Interviewer: The target is a toxin from Verrucomicrobiales, possibly a single domain of it: MTFRLSHAALEDLQSIDDYTVQTWDAEQADRYLAMIWATFERIAKHPTRWRIRADLHQDCRICFSGRHAILYRLQDGAIEIARVLHDAMDFPVHASDLFQGHE

The starting nanobody, numbered sequentially along its chain, is: DVQLQESGGGLVQAGGSLRLSCAASGSSDLFFVMGWWRQAPGKEREFVARITLLGVPHLADSVKGRFTISIDSAENTLALQMNRLKPEDTAVYYCFARDYGGYWGQGTQVTVSS

Here is the predicted structure of the unmutated complex.
């Protein structure tokens, strides 16, 4: 199955990269993002393996990678990666616009 | 499978410039991070520059102010503009893209003569 990243998920990844580079270095940031990216590929291979979080959205699924939660859904035979949030975040607060369409 | 193809290496005098390019083929999908690493003879591979899909660059301290990394959206290629080259910049330069644990090109030689 193919996957795509929402704009919000791209911004989440950029924030993770910025933080990790500043906190450690570029090499560590690269390894951490590689782990997250590999998890996207595992989601694409097993789209229904991970738990549904209906409290966030009826179509929402969650998969953890390192210290981050990957929020995604299945739509029209594809996967949308909606957000990549730190596991310490309050998911309902940060996912209020999850899967909402914008122009 | 993804293949990365570097070009633009060569021999240049100190103070000169080179522009390296890297084209990705085999997959049309995006990589979140693309960049350049280099390896001089007898040394470990070292980071040079990287850029994210949102266009945010990061450069090693040793090349800041001299090198610029960019993505050419019209050509869908990664570029490294290297200005004011020094003999210590002599190395094989490898293109790098993060997908499926990472992809590397075969490398292009850059030689800077004094």
């Amino acid at each position: 199955m193919t996957f795509r990243l929402s704009h919000a998920a791209l911004e989440d990844l950029q924030s993770i990269d910025d933080y990790t580079v500043q906190t450690w270095d570029a090499e560590q940031a690269d390894r951490y993002l590689a782990m997250i990216w590999a998890t996207f590929e595992r989601i694409a291979k097993h789209p229904t393996r991970w738990r549904i979080r209906a409290d966030l959205h009826q179509d929402c699924r969650i998969c953890f990678s390192g210290r981050h939660a990957i929020l995604y859904r299945l739509q029209d035979g594809a996967i949308e990666i909606a957000r990549v949030l730190h596991d310490a975040m309050d998911f309902p607060v940060h996912a209020s616009d999850l899967f909402q369409g914008h122009e | 499978d993804v293949q990365l193809q570097e070009s633009g290496g060569g021999l240049v005098q100190a103070g000169g410039s080179l522009r390296l390019s890297c084209a990705a083929s085999g997959s049309s999908d995006l990589f979140f991070v693309m960049g350049w690493w280099r390896q001089a003879p007898g040394k470990e591979r070292e980071f040079v520059a990287r850029i994210t899909l949102l266009g945010v660059p990061h450069l090693a301290d040793s090349v800041k102010g001299r090198f610029t990394i960019s993505i050419d959206s019209a050509e869908n290629t990664l570029a490294l503009q290297m200005n004011r080259l020094k003999p210590e910049d002599t190395a094989v330069y490898y293109c790098f893209a993060r997908d499926y644990g990472g992809y590397w090109g075969q490398g292009t030689q850059v030689t800077v003569s004094s």

Designer: All structures and outcomes here come from computational prediction, with nothing measured experimentally.

Interviewer: What do D99W and Y100S do in the binder's CDR3?

Designer: The calculation favors them, and this variant becomes the baseline. W99 rests against target W37 without the aspartate's hydrogen bond. S100 keeps the hydrogen bond to target E41 and also meets W37 and A38. Serine may fit closer to that helix, but neither substitution can claim the credit alone.

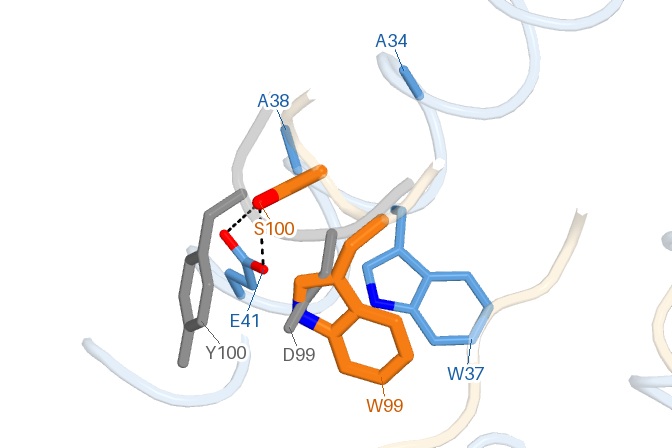
D99W and Y100S near target A34, W37, A38 and E41, with old side chains gray, new ones orange and target residues blue. In every panel, a dashed line is a polar contact in that particular model; a bond that most other predictions lack is treated as absent in the text.

Interviewer: And F32Y in CDR1 with V56I in CDR2?

Designer: That pair is disfavored. Binder F32 touches target L13, D17, L33 and W37, whereas tyrosine loses L13 and D17. I56 meets target Q14 as valine does, so the added hydroxyl may be a poor match for this largely hydrophobic patch.

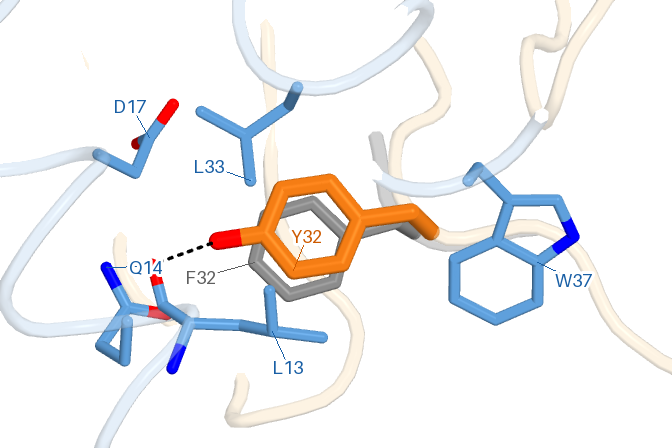
F32Y beside target L13, Q14, D17, L33 and W37.

Interviewer: What about L54N in CDR2 with F96K in CDR3?

Designer: The calculation disfavors them. Binder L54 spans target L10, E11 and Q14, while polar asparagine keeps only Q14. F96 grazes target D30, and lysine finds no lasting partner. Lost nonpolar contact could outweigh a new salt bridge from binder R98 to target E41.

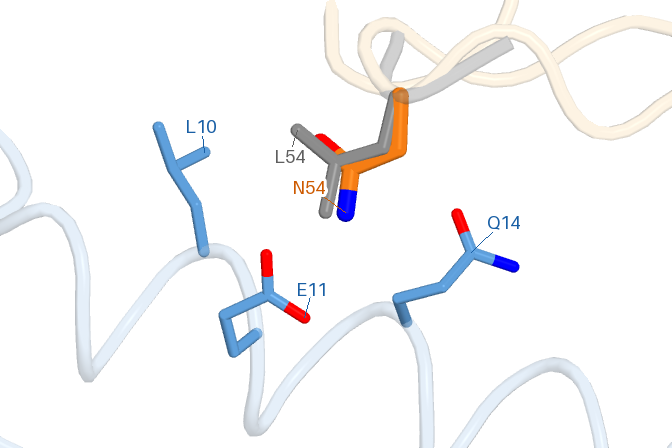
L54N with target L10, E11 and Q14.

Interviewer: Suppose R50I in CDR2 accompanies F96Y?

Designer: This is strongly disfavored, and the model cannot place the binder reliably. In the baseline, binder R50 forms salt bridges with target D17 and D30 and lies against A26. Isoleucine has no charge to offer those acids, a plausible cause, though Y96 may contribute.

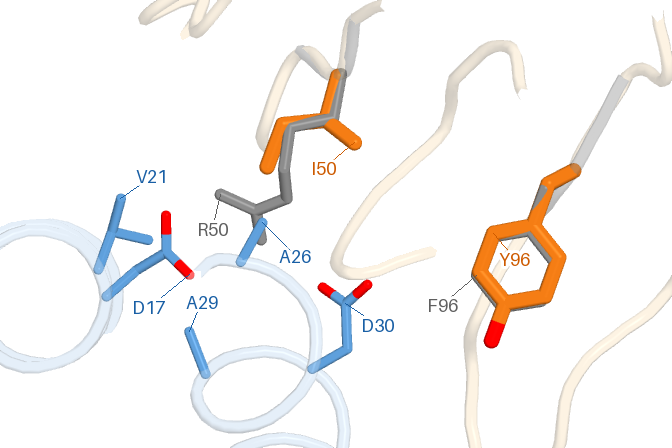
R50I and F96Y overlaid on the earlier design's pose, with target D17, V21, A26, A29 and D30.

Interviewer: How do R50Q and S100F fare?

Designer: They are heavily disfavored, again with no trustworthy pose. Glutamine is polar but cannot form salt bridges, and phenylalanine lacks the hydroxyl that bonds to target E41. Either loss could matter.

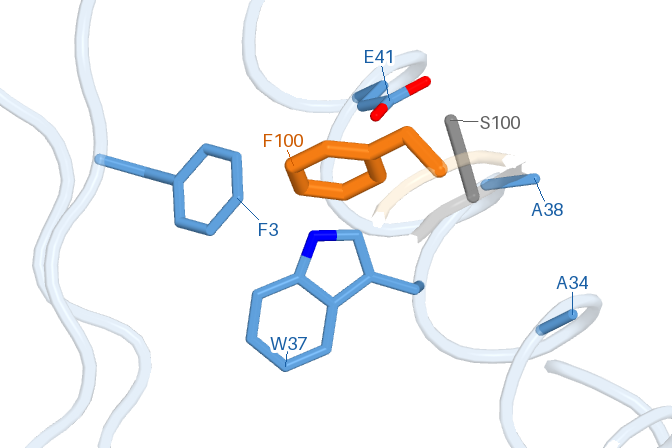
S100F overlaid on the earlier design's pose, near target F3, A34, W37, A38 and E41.

Interviewer: What does L54F do by itself?

Designer: The calculation disfavors it. The ring reaches the same target residues as leucine, L10, E11 and Q14, and binder W99 even gains a backbone hydrogen bond to target W37. The contacts do not explain the decline.

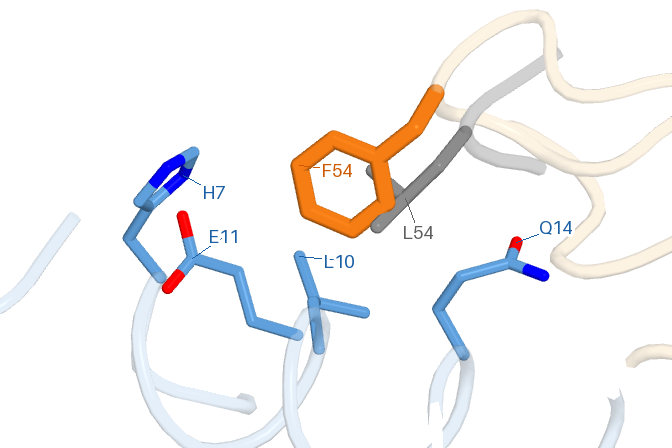
L54F among target H7, L10, E11 and Q14.

Interviewer: And R98Y with W99H, both in CDR3?

Designer: These are disfavored. Tyrosine touches target A34 as arginine does, while histidine trades tryptophan's packing against target W37 for a backbone hydrogen bond. That may be a poor exchange, but the two effects cannot be separated.

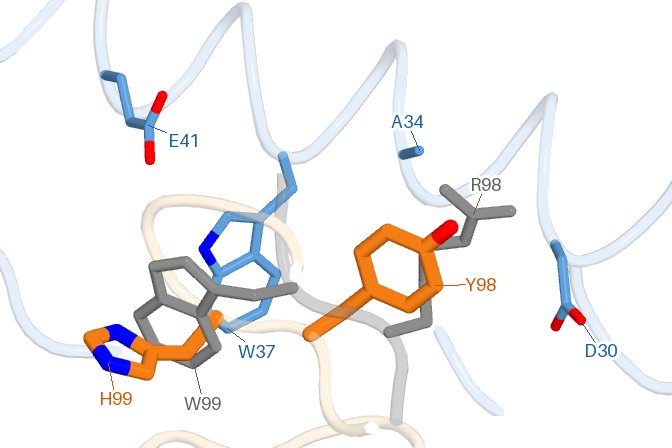
R98Y and W99H near target D30, A34, W37 and E41.

Interviewer: What happens with L53F and V56F in CDR2?

Designer: The variant is disfavored. F53 loses leucine's faint contact with target L10, and F56 only skims Q14, where valine sits snugly. The binder shifts, with its T52 losing packing against target Q14 and its L54 leaving L10 and E11. The rings seem too bulky together.

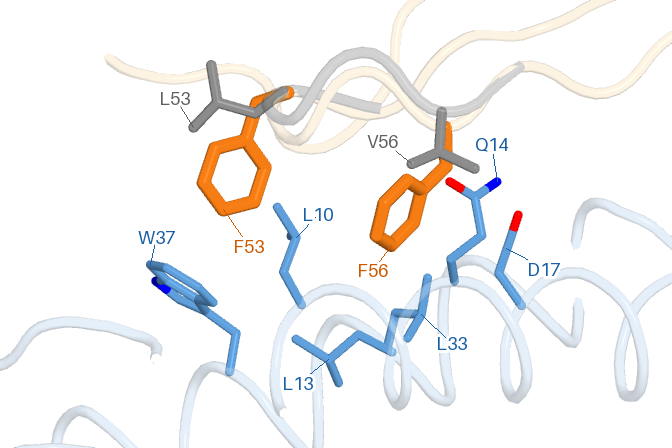
L53F and V56F, with the old binder overlaid on the new pose, near target L10, L13, Q14, D17, L33 and W37.

Interviewer: How about W99N alone?

Designer: It is favored by the calculation and joins the baseline. Asparagine lies against target W37 just as tryptophan does, so the contacts give no clear reason. Evidently a large ring is unnecessary here.

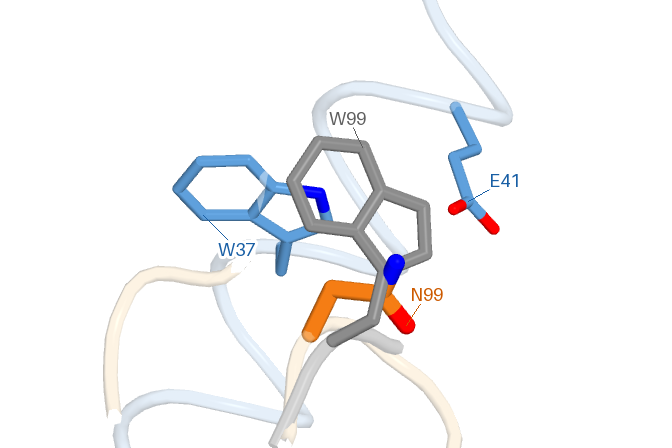
W99N beside target W37 and E41.

Interviewer: What comes of F32L with R50Q?

Designer: The calculation strongly disfavors them and yields no dependable pose. Leucine removes the aromatic ring beside target L13, L33 and W37, while glutamine removes the charge that pairs with D17 and D30. Both variants containing R50Q fare badly, which casts suspicion on it without clearing F32L.

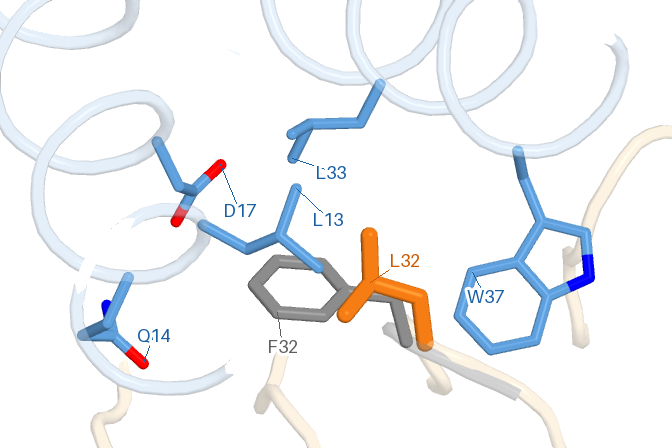
F32L near target L13, Q14, D17, L33 and W37.

Interviewer: And H58F in CDR2 with N99M?

Designer: They are disfavored by a wide margin. F58 keeps histidine's contact with target V21 and adds A26, and M99 still meets target W37. However, the salt bridge to target D30 passes from binder R50 to R98. That rearrangement may be costly, though its cause is unclear.

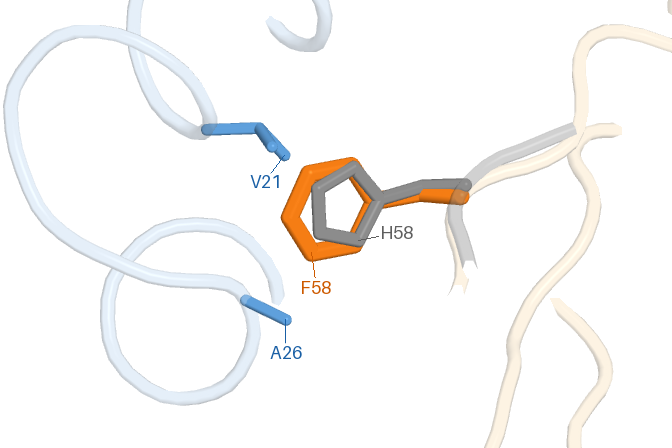
H58F beside target V21 and A26.

Interviewer: What does N99P do?

Designer: It is sharply disfavored, although proline retains the contact with target W37. Proline restricts the backbone and lacks an amide hydrogen, so it may strain CDR3 in ways the contacts do not reveal.

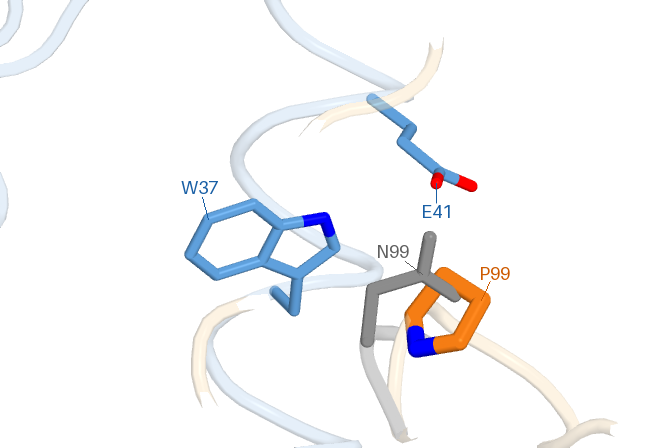
N99P next to target W37 and E41.

Interviewer: How does R50N do alongside N99Q?

Designer: The calculation heavily disfavors the pair. Binder N50 loses the salt bridges to target D17 and D30 and only brushes A26, while Q99 stays against target W37. Binder H58 now hydrogen-bonds to D17 and R98 pairs with D30, apparently without making up for the loss.

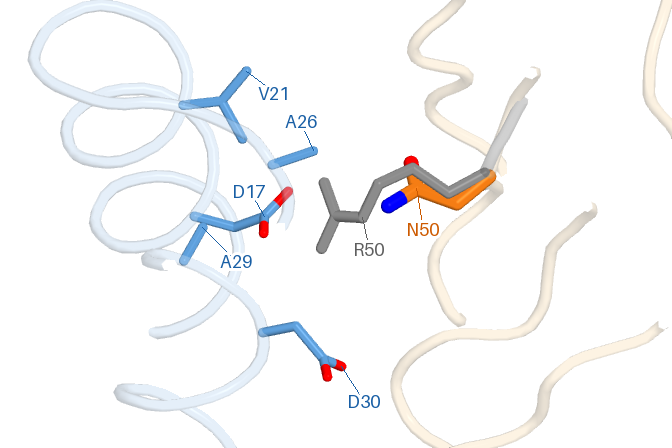
R50N with target D17, V21, A26, A29 and D30.

Interviewer: What about F32S and S100D?

Designer: These are strongly disfavored. Serine at 32 keeps only target W37, giving up L13, D17 and L33. Aspartate at 100 still meets W37 and A38 but replaces the hydrogen bond to E41 with a close approach of like charges. Lost packing and repulsion probably both contribute.

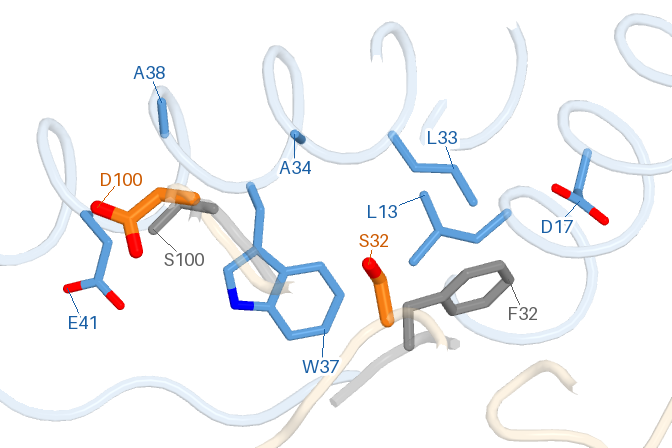
F32S and S100D near target L13, D17, L33, A34, W37, A38 and E41.

Interviewer: And V33T in CDR1 with R98V?

Designer: The calculation favors them, and both enter the baseline. T33, like valine, only grazes target D30. V98 keeps arginine's packing against D30 but loses A34. The contacts do not account for the gain or show which substitution provides it.

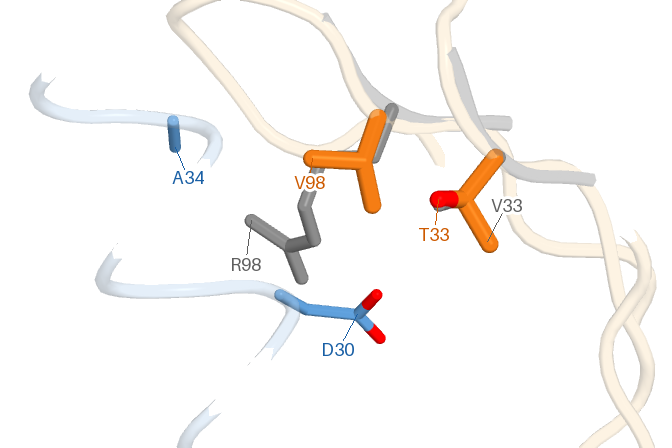
V33T and R98V near target D30 and A34.

Interviewer: What does G102R do in CDR3?

Designer: It is essentially neutral in the calculation, so the baseline keeps glycine. Glycine has no stable target contact, whereas arginine forms a salt bridge with target D30. Since binder R50 already pairs with that acid, another partner may add little.

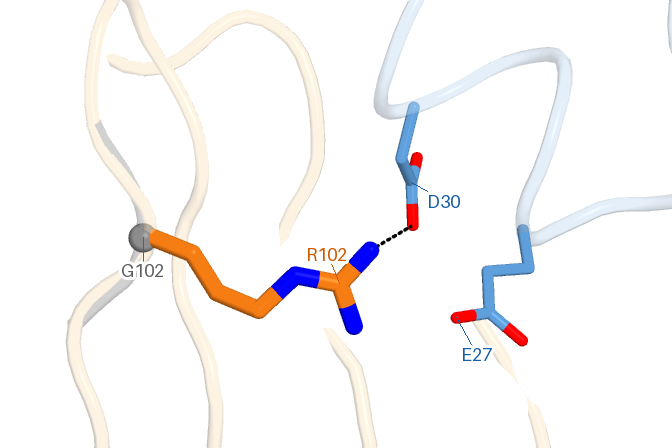
G102R near target E27 and D30.

Interviewer: And N99Y?

Designer: That is strongly disfavored. Asparagine sits against target W37, while tyrosine makes only glancing contact with A34, W37 and E41. Binder S100 also loses W37, despite gains elsewhere at target D30 and A34. The ring may unseat this part of the loop.

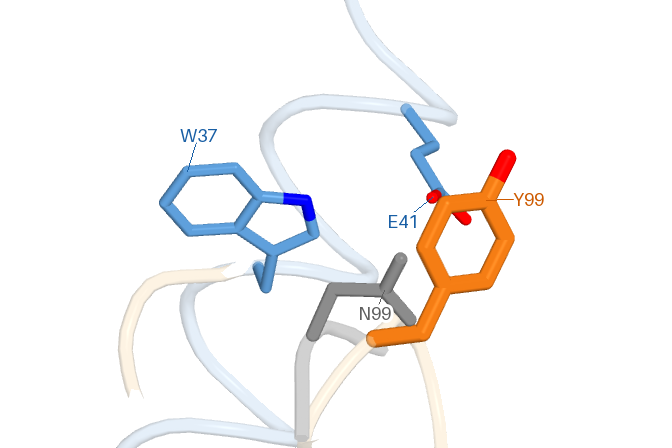
N99Y beside target W37 and E41.

Interviewer: Which design is best overall?

Designer: The one carrying V33T, R98V, D99N and Y100S, which the calculation favors far above the start, with a confidently predicted interface: DVQLQESGGGLVQAGGSLRLSCAASGSSDLFFTMGWWRQAPGKEREFVARITLLGVPHLADSVKGRFTISIDSAENTLALQMNRLKPEDTAVYYCFAVNSGGYWGQGTQVTVSS

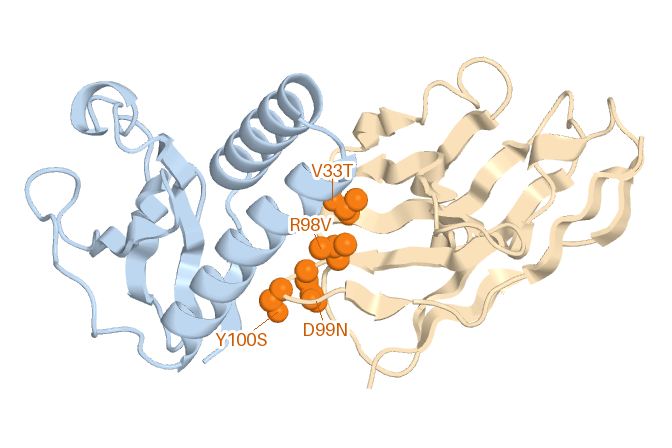
The final complex, with the target pale blue, the binder pale orange and side chains that differ from the start as orange spheres.

Interviewer: What does this target want from a binder?

Designer: The predictions favor arginine at binder position 50, bridging target D17 and D30, and phenylalanine at 32, against L13, L33 and W37. Every variant replacing either is disfavored, though each also carries another substitution.

In CDR2, they favor moderately sized aliphatic side chains at 53, 54 and 56 along target L10, E11 and Q14, with T52 hydrogen-bonding to Q14 and H58 against V21. The binder's framework W37 and F47 meet target E27 and A26.

In CDR3, they favor asparagine at 99 against target W37 and serine at 100 bonding to E41, plus valine at 98 when paired with T33. They argue against proline or tyrosine at 99, added aromatic bulk in CDR2 and, less certainly, an acid beside target E41. An extra salt bridge to D30 brings no predicted benefit.